A binder for this site on a Clostridia Veg family protein has to satisfy two kinds of chemistry at once. The surface mixes nonpolar side chains, which are favorable to bury, with charged and polar groups, which need new partners when they lose their water.

The target sequence is: MFSKSDIENFKKKLELMVGKTIIFRYNYNKTKVKKDGVIYEGVIENISSNVIVLRKNINGNIGLIESYTFVDILSGDMEIIDIY

The starting binder, a nanobody, is: EVQLVESGGGLVQAGGSLRLFCAASGFTSIFFRIAWLRQAPGKRREWVADINVGGSTNYADSVKDRFTISRDNAKNTVSLQMNSLKPEDTAIYFCARESRAARYYDDPYSEEYLYWGQGTQVTVSS

All structures here are computed, and every outcome is judged from those models rather than measured. Residues are numbered sequentially along each chain, not by an antibody scheme. Each step starts from the baseline, the best design so far.

## Step 1: Position 31

Changing the binder's phenylalanine 31 to valine, in CDR1, is likely an improvement in predicted binding. The ring lay against target Phe10, Lys13, Leu14, Met17, Ile80 and Ile83; the smaller valine keeps Phe10 and Ile80 and adds Ile73. The binder shifts, and its Asp50 forms a salt bridge with target Lys35, so the benefit may come from repositioning. Val31 enters the baseline.

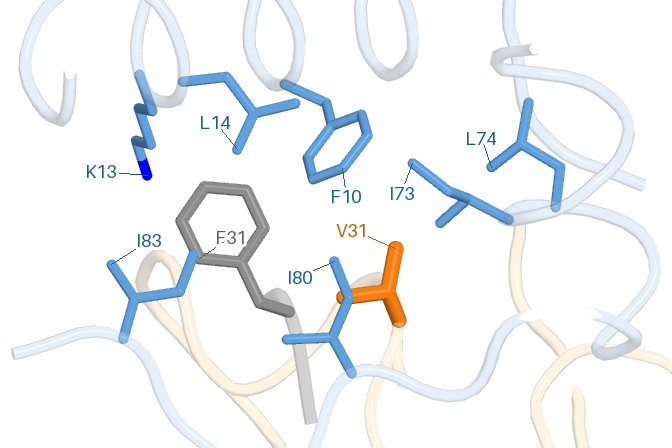
Phenylalanine 31 (gray) to valine (orange), with target residues including Phe10, Ile73 and Ile80 in blue. These views use one predicted model apiece and draw its polar contacts as dashes; the discussion ignores those that don't recur across predictions.

## Step 2: Position 98

Once CDR3 takes the substitution glutamate 98 to asparagine, the binder is predicted to hold the target more loosely. Glutamate paired with target Arg25 but sat near the like-charged Glu79. Asparagine gives up the salt bridge and hydrogen-bonds to Glu79, while the binder moves and its Val31 leaves target Phe10. Relieving the repulsion apparently does not repay these losses, and Glu98 stays.

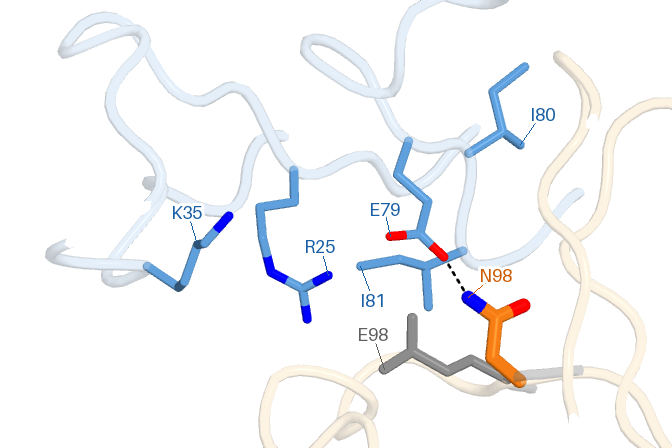
Glutamate 98 to asparagine, with target Arg25 and Glu79.

## Step 3: Positions 33 and 54

Arginine 33 to asparagine, with glycine 54 to isoleucine, has a strongly unfavorable effect on predicted binding. The variant cannot be placed reliably, so only the old contacts offer clues. Binder Arg33 formed a salt bridge with target Glu79, and Gly54 in CDR2 grazed target Leu74, Ser75 and Gly76. Lost charge or added bulk could be responsible; neither substitution is kept.

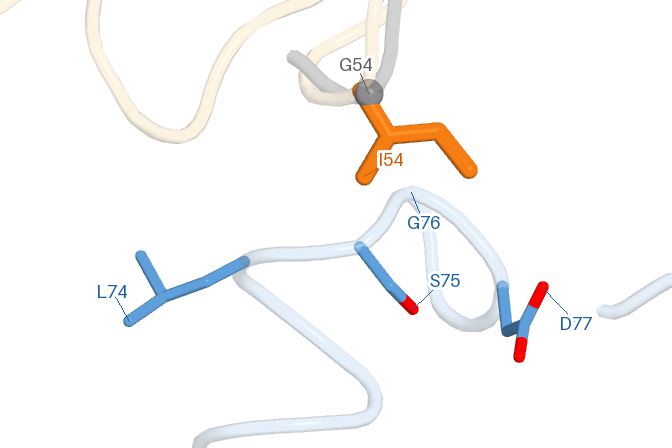
Glycine 54 to isoleucine, laid onto the baseline pose beside target Leu74, Ser75 and Gly76.

## Step 4: Positions 28, 31 and 58

After threonine 28 to glutamate, valine 31 to phenylalanine and asparagine 58 to aspartate, the modelled interface is plausibly more stable. Two previously almost idle positions form salt bridges: Glu28 with target Lys13, and Asp58 with target Lys34. In a shifted pose, the restored ring again covers the target's helical Phe10, Lys13, Leu14 and Met17. All three substitutions are carried forward, though their contributions cannot be separated.

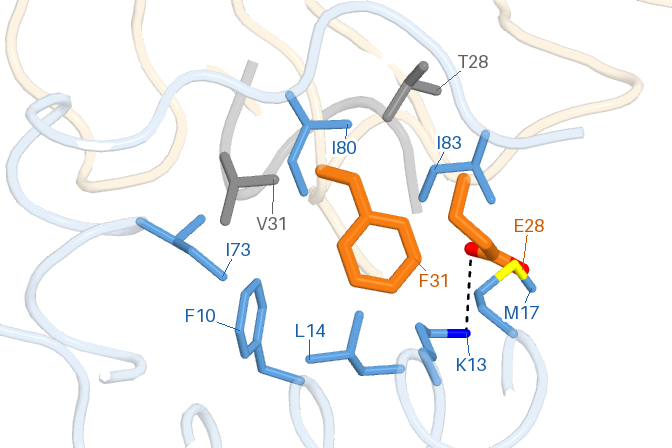
Valine 31 to phenylalanine and threonine 28 to glutamate, with target Phe10, Lys13 and Met17.

## Step 5: Position 98

The glutamate 98 to serine variant, set against the baseline, is predicted to be an equivalent binder. Serine loses salt bridges to target Arg25 and Lys35, but escapes repulsion from Glu79 and hydrogen-bonds to the Ile81 backbone. These effects may cancel, and the baseline is unchanged.

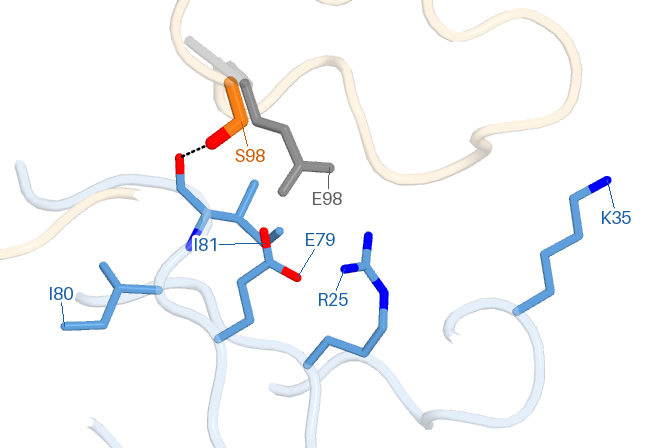
Glutamate 98 to serine, with target Arg25, Lys35, Glu79 and Ile81.

## Step 6: Positions 52 and 58

Asparagine 52 to leucine, with aspartate 58 to serine, is likely a setback for predicted binding. Neither new CDR2 side chain makes a lasting contact. Asn52 only brushed the target, but Asp58 and binder Asp50 both had salt bridges to target Lys34, whose loss is the likelier cause. The pair is discarded.

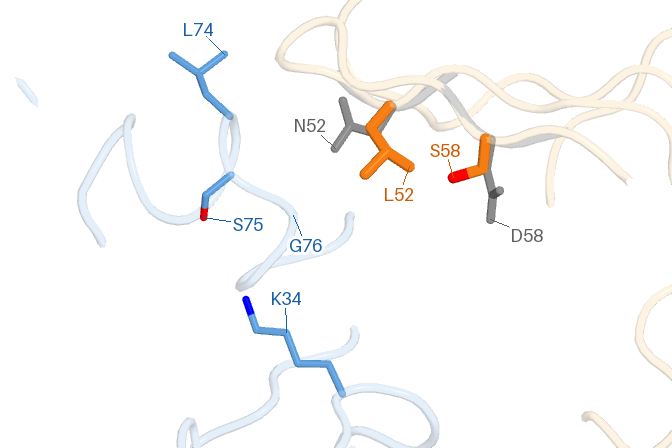
Asparagine 52 to leucine and aspartate 58 to serine, with target Lys34 and Leu74.

## Step 7: Positions 30, 99 and 100

With isoleucine 30 to leucine, serine 99 to threonine and arginine 100 to histidine, the binder is expected to hold far more loosely. Histidine, shorter and mostly neutral, keeps a backbone hydrogen bond to target Asp82 but loses arginine's salt bridge there and its packing against Tyr84. Leu30 loses touch with target Phe10, while position 99 stays peripheral. Either loss may matter, and the baseline stands.

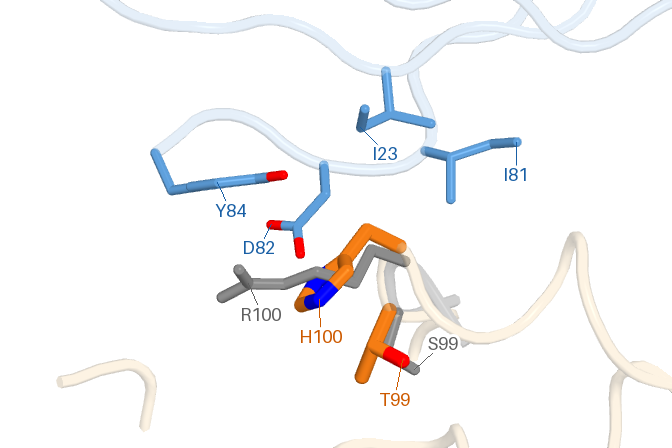
Arginine 100 to histidine and serine 99 to threonine, with target Asp82 and Tyr84.

## Step 8: Positions 30, 53 and 108

The computed effect of isoleucine 30 to methionine, valine 53 to isoleucine and proline 108 to glutamine is strongly unfavorable for binding. Met30 adds contact with target Lys13, and Ile53 with target Leu74. Meanwhile, Gln108 drops proline's contact with target Lys35, and binder Phe31 and Arg103 leave target Ile83 and Ile39, respectively. This mixed exchange does not readily explain so large a decline. None is kept.

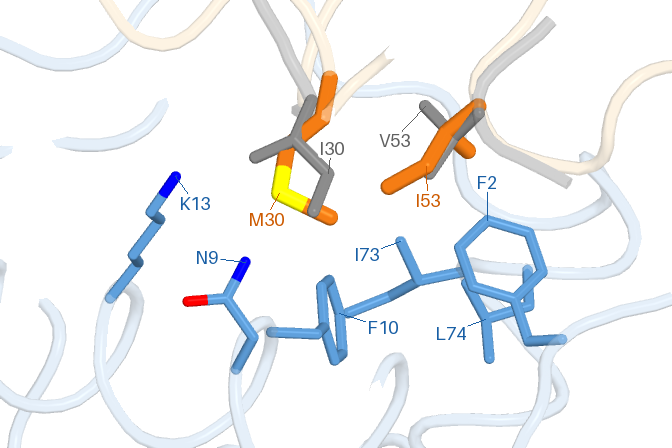
Valine 53 to isoleucine and isoleucine 30 to methionine, with target Phe10, Lys13 and Leu74.

## Step 9: Positions 53 and 98

After valine 53 to proline and glutamate 98 to proline, the predicted interface is plausibly more stable. Pro53 keeps target Ile73 and trades Phe10 for Leu74. Pro98 still rests on target Ile81, shedding both glutamate's salt bridges and its repulsion. Because proline restricts the backbone, either substitution may steady its loop in a suitable shape. Both join the baseline.

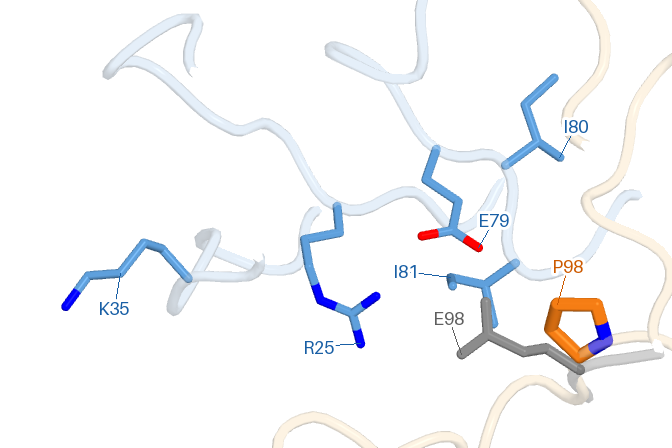
Glutamate 98 to proline, with target Arg25, Glu79 and Ile81.

## Step 10: Positions 31 and 104

The variant with phenylalanine 31 to leucine and tyrosine 104 to histidine is modelled as a weaker binder than the baseline. Leucine keeps the helix contacts but no longer reaches target Ile83. Position 104 has no stable contact before or after, which points tentatively to the lost ring at 31. Both are set aside.

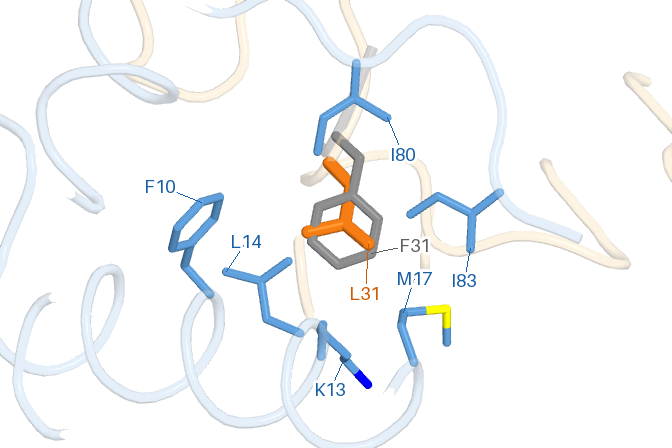
Phenylalanine 31 to leucine, with target Phe10, Met17 and Ile83.

## Step 11: Position 54

Glycine 54 to threonine is likely a large setback for predicted binding. Glycine's backbone hydrogen-bonded to that of target Leu74. Threonine instead presses against Leu74 and Ser75, and binder Pro53 loses its hold on target Ile73 and Leu74. A side chain here seems to obstruct the backbones' close approach, so glycine stays.

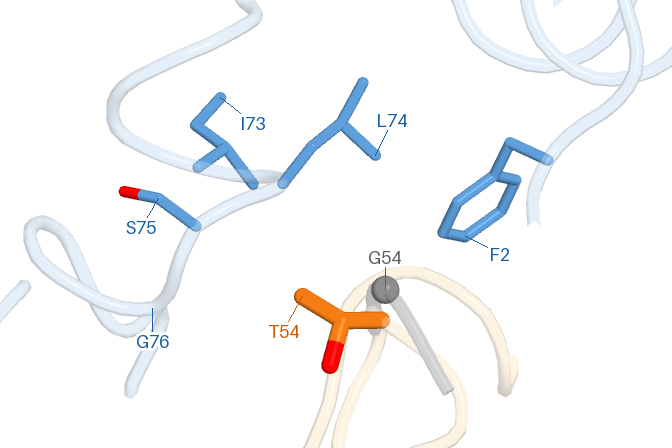
Glycine 54 to threonine, with target Ile73, Leu74 and Ser75.

## Step 12: Position 97

Once arginine 97 to asparagine is introduced, the binder is predicted to attach more loosely. Arginine made a salt bridge with target Asp82 and a hydrogen bond to the Ile81 backbone. The short, neutral asparagine makes neither, and nearby binder residues Pro98 and Arg100 also lose packing. Arg97, which appears to anchor CDR3, is retained.

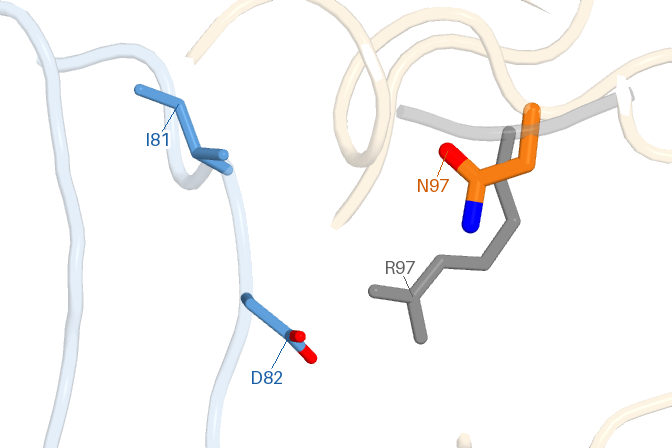
Arginine 97 to asparagine, with target Ile81 and Asp82.

## Step 13: Positions 31 and 99

Phenylalanine 31 to threonine, with serine 99 to glycine, has a strongly unfavorable effect on modelled binding. The small, polar threonine touches only target Met17 and Ile80, and the bridge from binder Glu28 to target Lys13 breaks. Gly99 remains marginal but may loosen CDR3, where Arg97 loses its hydrogen bond. Neither is carried forward.

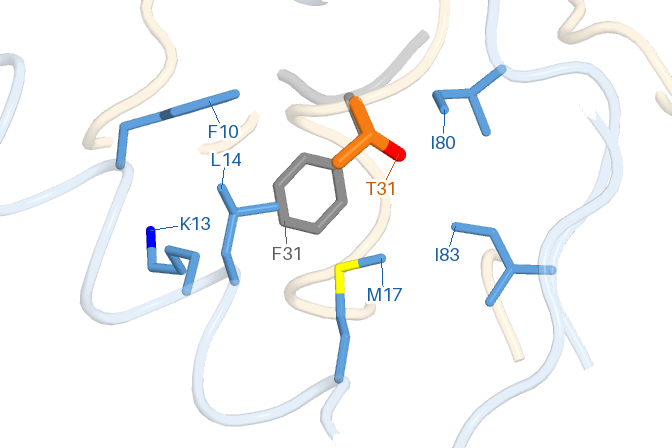
Phenylalanine 31 to threonine, with target Phe10, Met17 and Ile80.

## Step 14: Position 54

After glycine 54 to leucine, the computed interface is plausibly far less stable. Leucine leans on target Leu74, but the backbone hydrogen bond is gone. A nonpolar side chain thus fares like polar threonine, suggesting a problem of space or backbone shape. Gly54 remains.

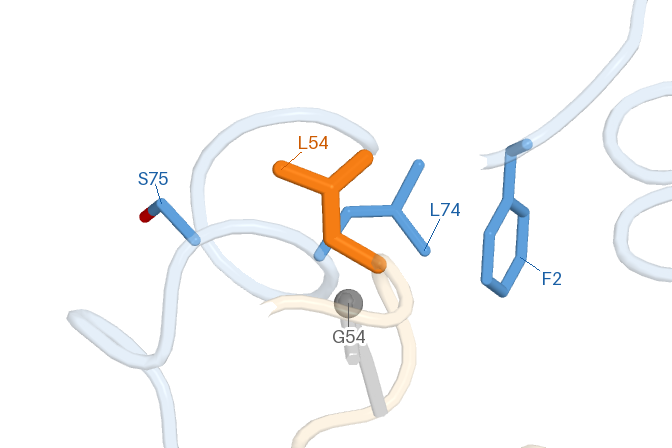
Glycine 54 to leucine, with target Phe2, Leu74 and Ser75.

## Step 15: Positions 32, 53 and 100

The variant with phenylalanine 32 to leucine, proline 53 to phenylalanine and arginine 100 to tyrosine is predicted to be a much weaker binder than the baseline. Leu32 loses target Ile81 and Asp82, and Tyr100 cannot replace the salt bridge to Asp82. Phe53 gains target Phe10, but the pose shifts and binder Glu28 leaves target Lys13. The new rings apparently do not compensate, and all three are dropped.

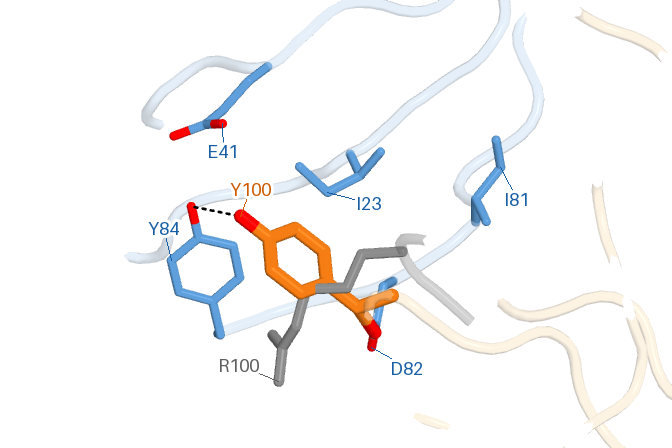
Arginine 100 to tyrosine, with target Ile23, Asp82 and Tyr84.

## Step 16: Positions 53 and 100

Proline 53 to lysine, with arginine 100 to leucine, is likely a major setback for predicted binding. No dependable arrangement emerges. Judging from the old contacts, lysine brings a charge to the target's nonpolar Ile73 and Leu74, while leucine removes a charged partner of target Asp82. The baseline is kept.

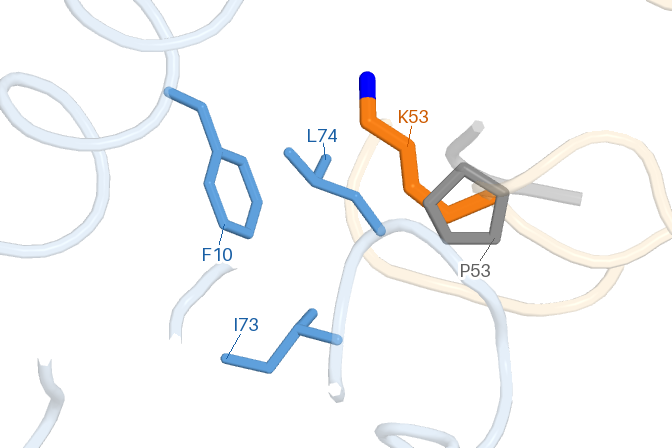
Proline 53 to lysine, with target Phe10, Ile73 and Leu74.

## What this target wants

The best design comes from step 9 and is predicted to bind far better than the start, from which it differs by Glu28, Pro53, Asp58 and Pro98.

Its sequence is: EVQLVESGGGLVQAGGSLRLFCAASGFESIFFRIAWLRQAPGKRREWVADINPGGSTDYADSVKDRFTISRDNAKNTVSLQMNSLKPEDTAIYFCARPSRAARYYDDPYSEEYLYWGQGTQVTVSS

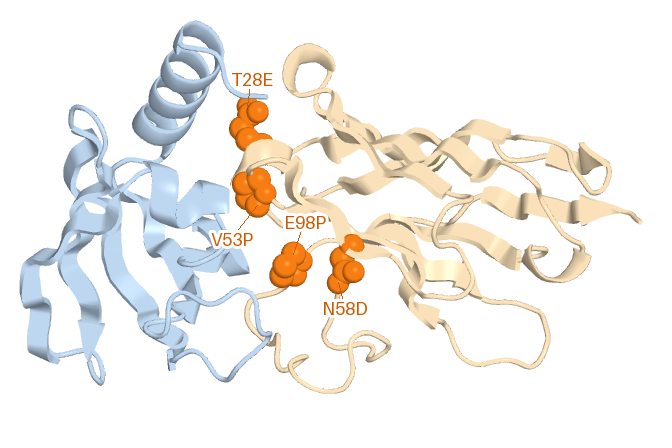
The final complex, with the target pale blue, the binder pale orange and side chains that differ from the start as orange spheres.

The predictions favor a nonpolar CDR1 center, with Ile30 and Phe31 against the target's helix and Phe32 on its strand. Valine at 31 helps in the starting design, but later variants with smaller residues there fare worse. In CDR2, they favor a compact, nonpolar residue at 53 and glycine at 54, whose backbone bonds to target Leu74.

Around this center, they favor complementary charges: binder Glu28 for target Lys13, Arg33 for target Glu79, and Arg97 and Arg100 for target Asp82. Binder Asp58 may help, although its bridge to target Lys34 is not a steady feature of the final model. Position 98 needs no charge and accommodates proline against target Ile81. The models argue most clearly against adding a side chain at 54 or removing the arginines that face the target's acids.